# Exploring antibody changes against a DUF2283 domain-containing protein

Target sequence: MKEPYLEVTFRHGQPLAAYLYLPRQQGEKSRKTAKAGQGLIIDFGESGNPIGIEITAPSNVTADDINCVLVKLGLSRISNKELAPLHAA

Starting antibody Fv, numbered sequentially along each chain: VH: EVKLLESGPGLVQPSQTLSLTCTVSGFDDTGSIDSWVRQPPGKGLEWIAAISDDGSTKYNSALKSRLSINRDTSKSQVFLKMNSLQTEDTAIYFCTRSFANVGLLYWGPGTMVTVSS VL: DIQMTQSPPSLSASLGDKVTITCQASQDVGTQLAWYQQKPGKAPRQLIRYANQRTLGTPSRFSGSGSGRDFSFSISNVASEDIASYYCLQWRSGYTFGAGTKLEIK

Computed backbone of the complex, before any changes:
């Protein structure tokens, strides 16, 4: 997987949670996590690489919050358009 | 964005103690790992020490007895102290910061330290 | 302690060439290996992490491969701005740089 990919879970038409997939080896699973603030949790794979960002409270997080984490990890920002599903009503 | 800037004495005499400061801006300390790396003139890179956001430290085993790394999170500063300087400690000293486990990601421009009588 | 054996110590290439640099770890480091570029008078810049993942801003002509103990770094279509020294770094246990490879362009 070369590109980040956002998956959003809805309940009653509202975003309940989301997951941002980061570049990873096929079948790689989370082995460790770290809190990144604002209800964001970074998942790390077996080799210690970041493989995903859990978004536990989409209503409490902005696109800037997510992109700050990506920049800290040395990854490209994601456009507000691509992150728009986090706040779909 | 993230900026790191080293400051230090420039010229020091053998047997003295080196004190270096790295000031970090544009990046909070949460999940950070800060390191010092040195490079003697015309030579390769040598990792010296690291400190994590929880205060735990690691040192290059060959230098450990002479080193101390500390952090002041309220000022976003990282400090390196090296005792008993020798001419072989002459090098450019870099500070680095990474978030989590991504290697040594952000680097300062380095500061030259010359150990000479 | 983990040692990194990097080769060759120097390379001379023509514009447009492909060059390859290798690092061998004394112990298994998984994929916790990065490649750095250092231009004269500048701080190192991370180009590749986790053996094969390009860091933000790294041109696609730079690539890496390997796992465990044996790693390769390649520059395709070498350009004049690639004049630099290149270093591998493992961080599985402590931090260890390779000795470096100086690349010159004819």
């Amino acid at each position: 997987m070369k590109e980040p990919y956002l998956e959003v879970t809805f309940r009653h038409g509202q975003p309940l949670a989301a997951y941002l997939y980061l570049p990873r080896q096929q079948g790689e699973k989370s082995r460790k996590t770290a809190k990144a603030g604002q209800g964001l949790i970074i998942d790390f794979g077996e080799s210690g690489n970041p493989i995903g960002i859990e978004i536990t409270a989409p209503s409490n997080v902005t696109a800037d919050d997510i992109n700050c984490v990506l920049v800290k990890l040395g990854l490209s920002r994601i456009s507000n358009k691509e992150l728009a599903p986090l706040h779909a009503a | 964005e993230v900026k790191l800037l080293e400051s230090g004495p420039g010229l020091v005499q053998p047997s003295q103690t080196l004190s270096l400061t790295c000031t970090v801006s544009g990046f909070d300390d949460t999940g950070s790992i800060d390191s010092w790396v040195r490079q003697p003139p015309g030579k390769g890179l040598e990792w010296i020490a690291a400190i994590s956001d929880d205060g735990s430290t690691k040192y290059n085993s060959a230098l450990k007895s002479r080193l101390s790394i500390n952090r002041d999170t309220s000022k976003s500063q990282v400090f390196l102290k090296m005792n008993s300087l020798q001419t072989e400690d002459t090098a450019i000293y870099f500070c680095t910061r990474s978030f989590a486990n991504v290697g040594l990601l952000y680097w300062g421009p380095g500061t030259m330290v010359t150990v000479s009588s | 302690d983990i040692q990194m054996t990097q080769s060759p110590p120097s390379l001379s290439a023509s514009l447009g060439d492909k060059v390859t640099i290798t690092c061998q770890a004394s112990q298994d480091v998984g994929t916790q290996l990065a490649w750095y570029q250092q231009k004269p008078g500048k701080a190192p810049r991370q180009l590749i992490r986790y053996a094969n993942q390009r860091t933000l801003g790294t041109p696609s002509r730079f690539s890496g491969s390997g796992s465990g103990r044996d790693f390769s770094f390649s520059i395709s279509n070498v350009a004049s701005e690639d004049i630099a020294s290149y270093y591998c770094l493992q961080w599985r246990s402590g931090y260890t740089f390779g000795a470096g490879t100086k690349l010159e362009i004819k």

All structures and outcomes here come from a prediction model and have not been tested experimentally.

## VH N101G

Changing N101 in CDR-H3 to glycine gives a design that scores above the starting sequence. The asparagine packs against target G48, whereas the glycine only grazes that loop and nearby F44. Elsewhere, VH T30 gains contact with target K35 and A36, and VH L105 with L73, while VH D28 loses its salt bridge to K72 and VH A100 eases away from F44. A small, flexible residue may let CDR-H3 settle more comfortably. This design becomes the parent sequence.

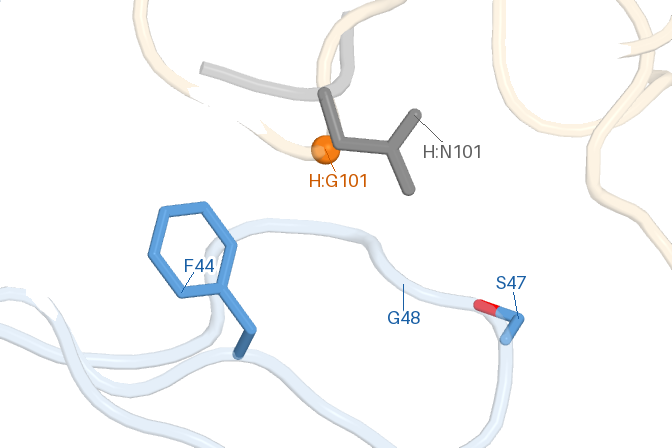
VH N101G beside target F44, S47 and G48, with the old side chain in gray, the new one in orange and target residues in blue. Here and below, any dashes link polar atoms that lie close in one sampled model; the text goes by what most predictions agree on, which may be fewer bonds.

## VH A100V

A100V, one position earlier in CDR-H3, is predicted to be tolerated, with no real gain. Valine makes the same marginal contact with target F44 as alanine, so two extra carbons apparently add little reach. The VH D28 salt bridge to target K72 returns, but VH T30, L105 and Y106 each lose some packing. The parent sequence stays.

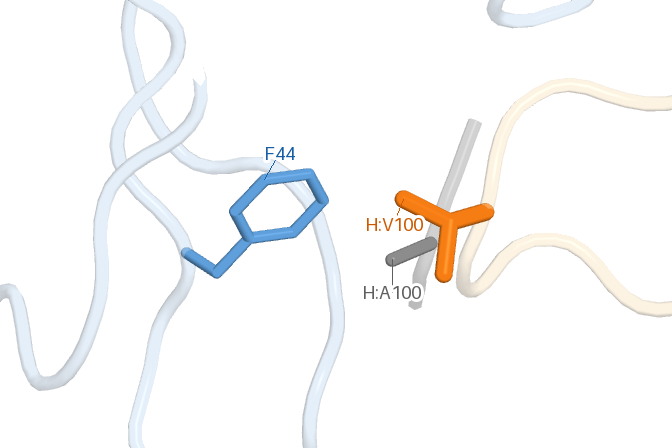
VH A100V near target F44.

## VH Y106Q/VL N52H

Pairing Y106Q in CDR-H3 with N52H in CDR-L2 scores far below the parent sequence. VH Y106 hydrogen bonds to the backbone of target V71 and packs on K72, while VL N52 has no consistent contact. After the changes, the model cannot place the antibody confidently. Losing the ring against the target helix is the likelier cause, though the pair does not separate the two effects.

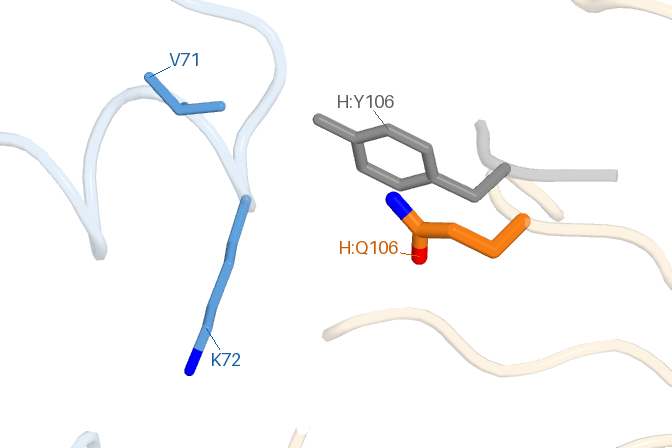
VH Y106Q with target V71 and K72.

## VH G31L

With G31L in CDR-H1, the design scores level with the parent sequence. Glycine only brushes target K35, while leucine packs on the strand residues A34 and A36. VH F27 also gains contact with target C68 and V71, and the VH D28 salt bridge forms. However, VH F99 lets go of target A36 and I42, and VH T30 of K35. The gains and losses seem to cancel, and the change is not kept.

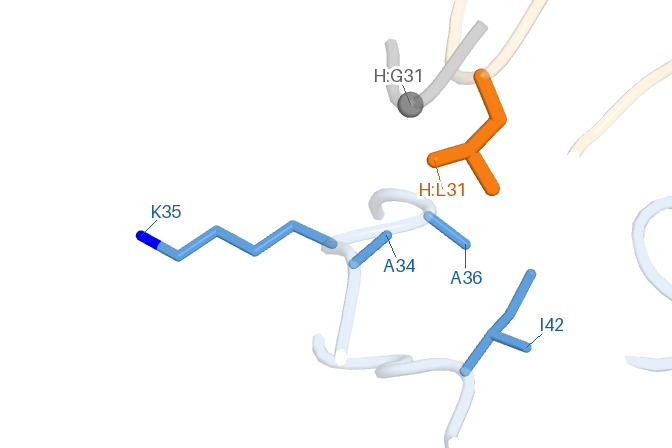
VH G31L with target A34, K35, A36 and I42.

## VL T31I

T31I in CDR-L1 is predicted to be tolerated but brings no advantage. Isoleucine turns a glancing contact with target S47 into proper packing. A small polar loop residue probably offers a hydrophobic side chain little to bury, and the parent sequence keeps its threonine.

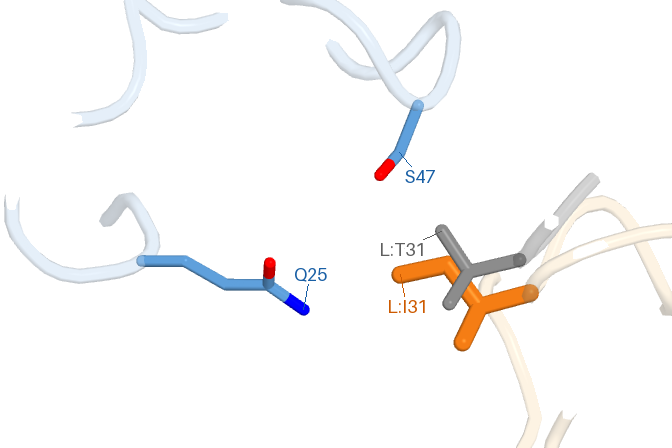
VL T31I with target Q25 and S47.

## VH D54S/VL T31I

Combining D54S in CDR-H2 with VL T31I scores about the same as the parent sequence. The isoleucine again packs on target S47. Neither aspartate nor serine at VH 54 touches the target consistently, which may be why removing the charge matters so little. Neither change is carried forward.

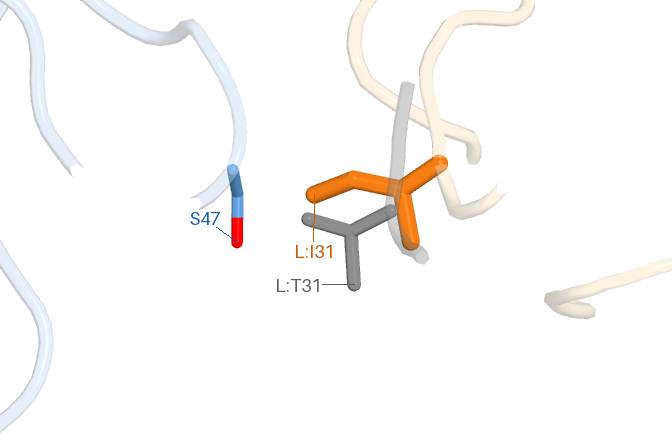
VL T31I beside target S47.

## VH G31S/VL Y50L

G31S in CDR-H1 together with Y50L in CDR-L2 is predicted to be damaging. In the parent sequence, VL Y50 lies across target G48, N49 and P50 and hydrogen bonds to the G48 backbone. The new design has no reliable modelled position on the target. Leucine lacks both the flat ring and the hydroxyl, and VH 31 has already accepted a residue larger than serine, so suspicion falls mainly on Y50L.

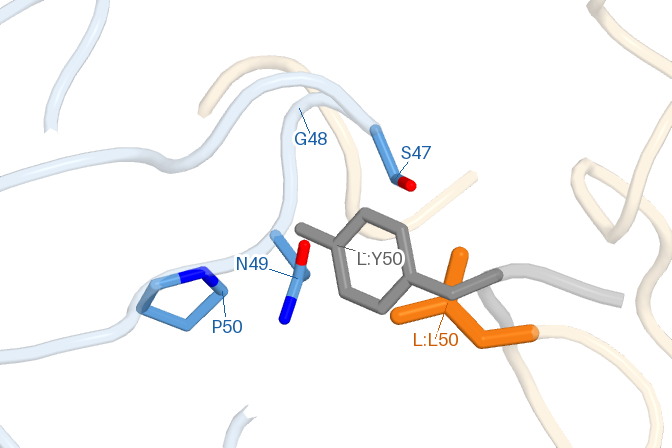
VL Y50L with target S47, G48, N49 and P50.

## VH F99Q/VL R49H

The design carrying F99Q in CDR-H3 and R49H in the VL framework scores far below the parent sequence. VH F99 sits against a largely hydrophobic patch of target A36, I42, V69, K72 and L73, and VL R49 hydrogen bonds to the L73 backbone. With both replaced, the docking becomes uncertain. Polar glutamine is a poor match for that patch, and histidine has less reach than arginine, so either could be responsible.

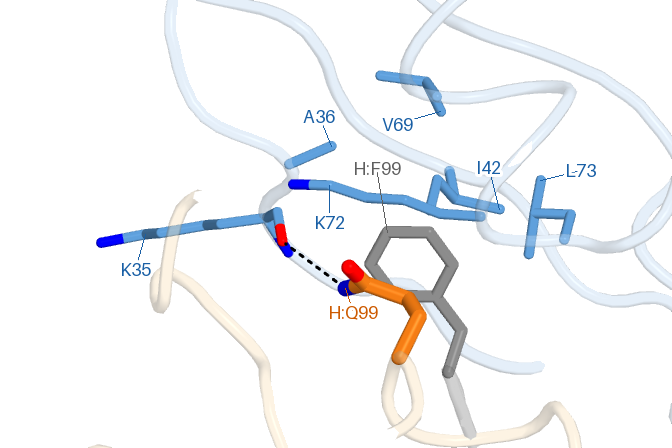
VH F99Q with target A36, I42, V69, K72 and L73.

## VH G103A

G103A in CDR-H3 leaves the score essentially unchanged. Neither residue makes a steady contact, and the loop appears to have room for a methyl group. Nearby, VH V102 picks up target L73, VH F99 loses A36, and VL Y50 trades P50 for S47. The parent sequence is retained.

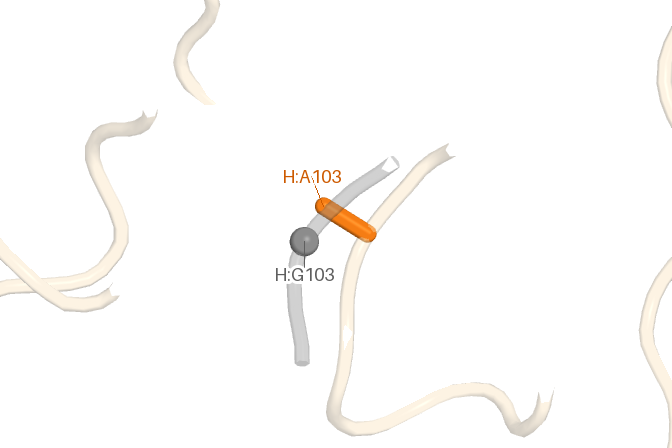
VH G103A, with no target residue close enough to show.

## VH A100F/Y106F

Two CDR-H3 changes, A100F and Y106F, are together predicted to be advantageous. Where alanine hardly reaches target F44, F100 packs on A34, A36, I42, F44 and L73, a hydrophobic patch spanning strands and helix. It takes over A36 and I42 from VH F99. Meanwhile, F106 lacks the hydroxyl that bonded to the target V71 backbone and only skims V71 and K72.

In CDR-H1, F27 gains target C68 and V71, D28 regains its salt bridge, and T30 loses K35. The ring at VH 100, reaching where valine could not, is a plausible source of the gain, but neither change is tested alone. Both enter the parent sequence.

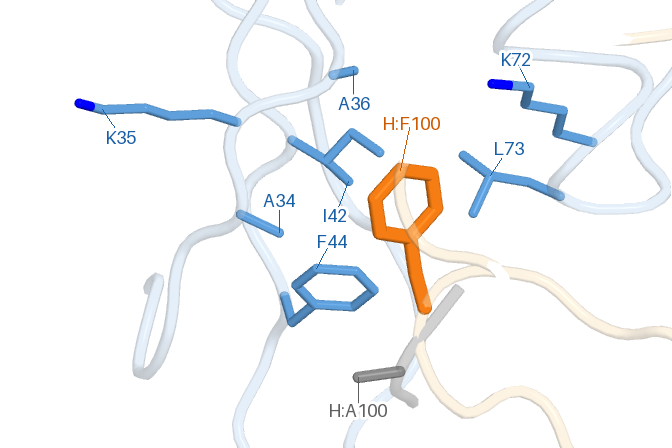
VH A100F with target A34, A36, I42, F44 and L73.

## VH T30E/V102Y

T30E in CDR-H1 with V102Y in CDR-H3 scores on a par with the parent sequence. E30 keeps the threonine's packing on target A36 and its backbone hydrogen bond to K72, and adds a bond to the G37 backbone. Y102 packs on target L73, which valine only brushes.

VL T31 and Q32 also engage the target's S47 and G48, but VL Y50 loses its bond to G48, and VH F100 gives up A34 and F44 while gaining K72. The new contacts seem to come at the expense of existing ones, and the pair is set aside.

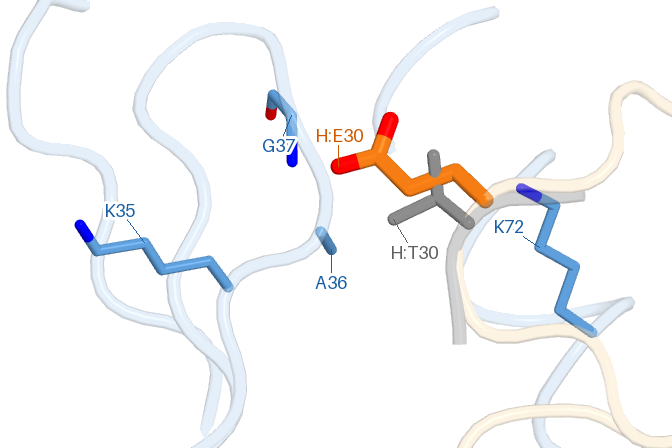
VH T30E with target K35, A36, G37 and K72.

## VH T30P/VL Y50L

Putting T30P in CDR-H1 alongside VL Y50L is predicted to be severely damaging. The parent sequence uses VH T30 to contact target A36 and K72, and VL Y50 to cover S47, G48 and N49. The altered antibody cannot be docked with confidence. Proline constrains the backbone and removes its amide hydrogen, which could disturb the hydrogen bond to K72. This is also the second design with Y50L to score lower, although each includes another change.

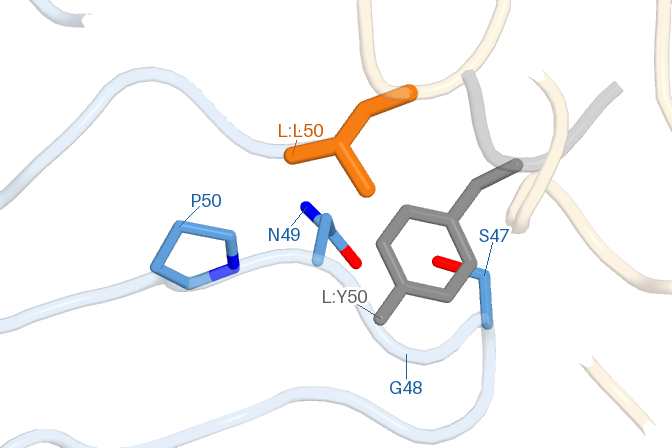
VL Y50L with the target loop residues S47, G48, N49 and P50.

## VH D28Y/VL N52Q

D28Y in CDR-H1 plus N52Q in CDR-L2 scores well below the parent sequence. VH D28 forms a salt bridge with target K72, which the uncharged tyrosine barely reaches. At VL 52, both amides merely graze target Q25. The lost charge pair is the visible difference, but the N101G design improved while losing that same bridge. The tyrosine's bulk or the VL change may therefore contribute.

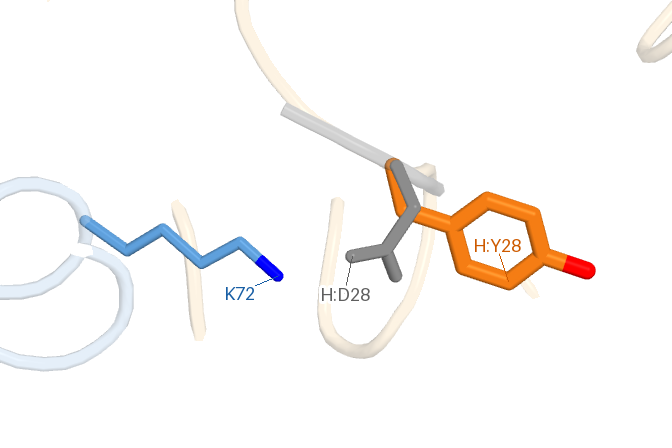
VH D28Y beside target K72.

## VH F27I/F100Y

F27I in CDR-H1 combined with F100Y in CDR-H3 scores above the parent sequence. The smaller I27 keeps contact with target K72 but releases C68 and V71, and VH F106 now packs on V71. Y100 covers the same patch as phenylalanine: target A34, A36, I42, F44 and L73. The smaller residue at VH 27 may make room for F106, but the contacts do not clearly explain the gain or single out either change. Both join the parent sequence.

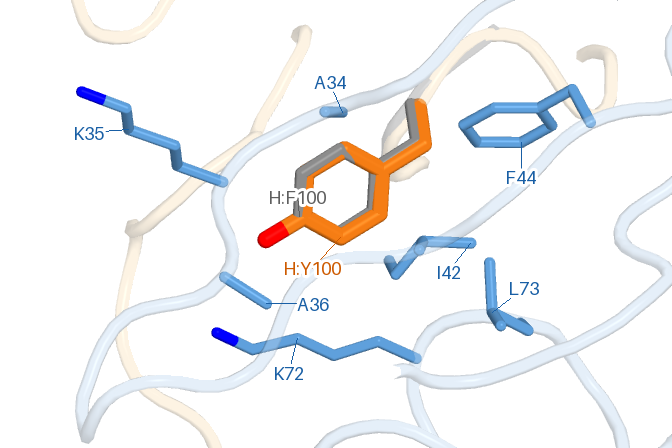
VH F100Y with target A34, A36, I42, F44 and L73.

## VH F106Y/VL T31I

Restoring tyrosine with VH F106Y while adding VL T31I scores below the parent sequence. VH 106 exchanges packing on target V71 for a hydrogen bond to its backbone. VL T31, which now hydrogen bonds to the target S47 backbone, gives up that bond for isoleucine packing. T31I was tolerated earlier, but the threonine had no such bond to lose then, so either exchange could account for the drop.

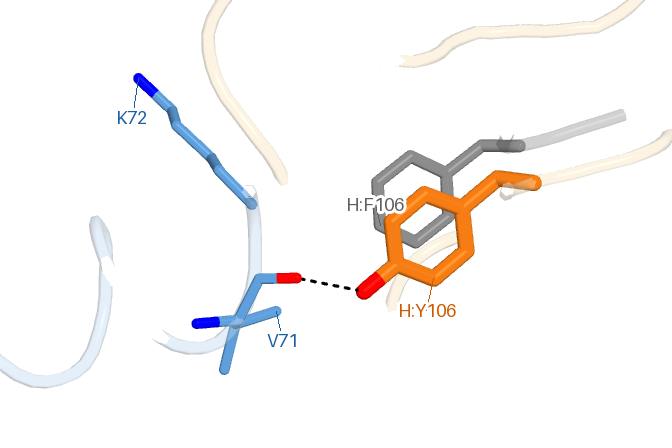
VH F106Y with target V71 and K72.

## VH Y100A/VL T31I

Y100A in CDR-H3, paired with VL T31I, is predicted to be highly damaging. Alanine abandons the tyrosine's broad hydrophobic contact and only skims target F44. VH F99 takes up I42, F44 and L73, apparently without compensating. VL I31 again replaces the bond to target S47 with packing. Since this drop is larger than in the preceding design, which also carries T31I, the missing ring is probably a major cause.

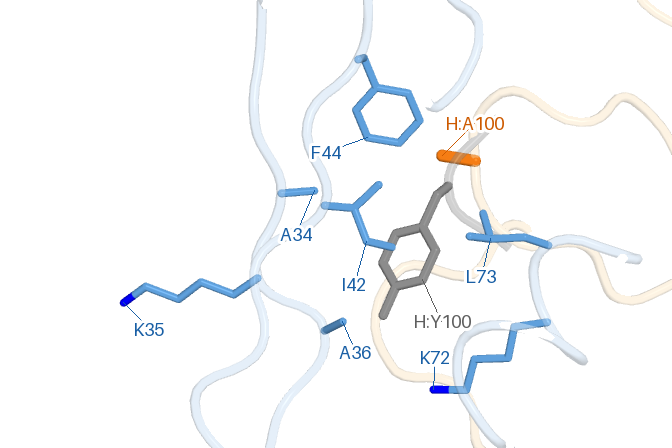
VH Y100A with target A34, A36, I42, F44 and L73.

## VH F99E

On its own, F99E in CDR-H3 scores far below the parent sequence. Both residues pack on target K72, and glutamate forms no salt bridge despite its opposite charge. VH Y100 gains contact with K72 and VH V102 with L73, so lost contacts do not explain the result. Placing a charge beside a hydrophobic patch may be costly, or the ring may support the loop's shape. Either reading also fits the earlier design containing F99Q.

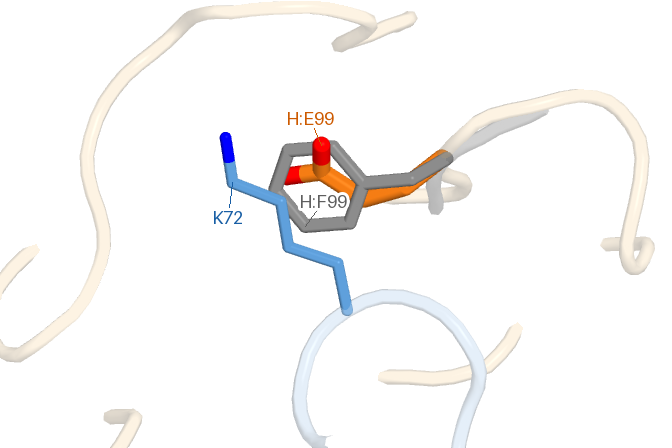
VH F99E beside target K72.

## The final design

The best design carries VH F27I/A100Y/N101G/Y106F, with VL unchanged. It scores far above the starting sequence, and its predicted interface is moderately confident.

Final sequence: VH: EVKLLESGPGLVQPSQTLSLTCTVSGIDDTGSIDSWVRQPPGKGLEWIAAISDDGSTKYNSALKSRLSINRDTSKSQVFLKMNSLQTEDTAIYFCTRSFYGVGLLFWGPGTMVTVSS VL: DIQMTQSPPSLSASLGDKVTITCQASQDVGTQLAWYQQKPGKAPRQLIRYANQRTLGTPSRFSGSGSGRDFSFSISNVASEDIASYYCLQWRSGYTFGAGTKLEIK

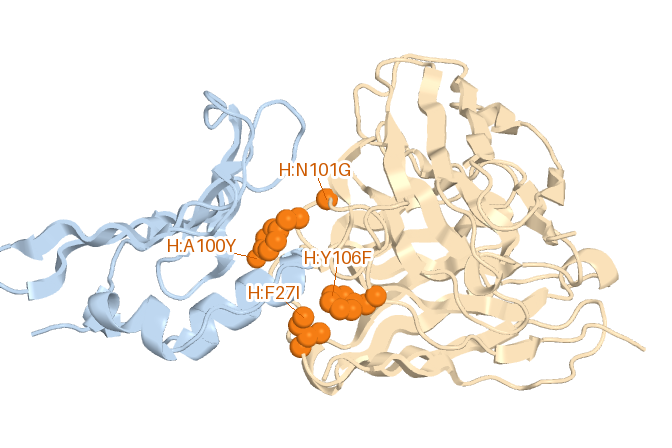
The final complex, with the target in pale blue, the antibody in pale orange and side chains that differ from the start as orange spheres.

## What this target wants from a binder

The predictions favor an aromatic ring at VH 100 covering the target's hydrophobic patch of A34, A36, I42, F44 and L73, with phenylalanine before it at VH 99 and glycine after it at VH 101. Along the target helix, they favor VH F106 on V71, and VH I27 and acidic D28 at K72. VH T30 links target A36 and K72.

On the VL side, the favored design keeps Y50 across the target's S47–N49 loop, with T31 bonding to the S47 backbone and Q53 packing on N49. VL R49 bonds to the target L73 backbone, and VL L56 packs on G74, L75 and S76.

The clearest thing to avoid is glutamate at VH 99. Designs with glutamine at VH 99 or 106, a return to alanine at VH 100, proline at VH 30, tyrosine at VH 28, histidine at VL 49 or leucine at VL 50 also score lower, though each includes a second change. Extra bulk at VH 31, VH 102 or VL 31 adds contacts without a predicted benefit.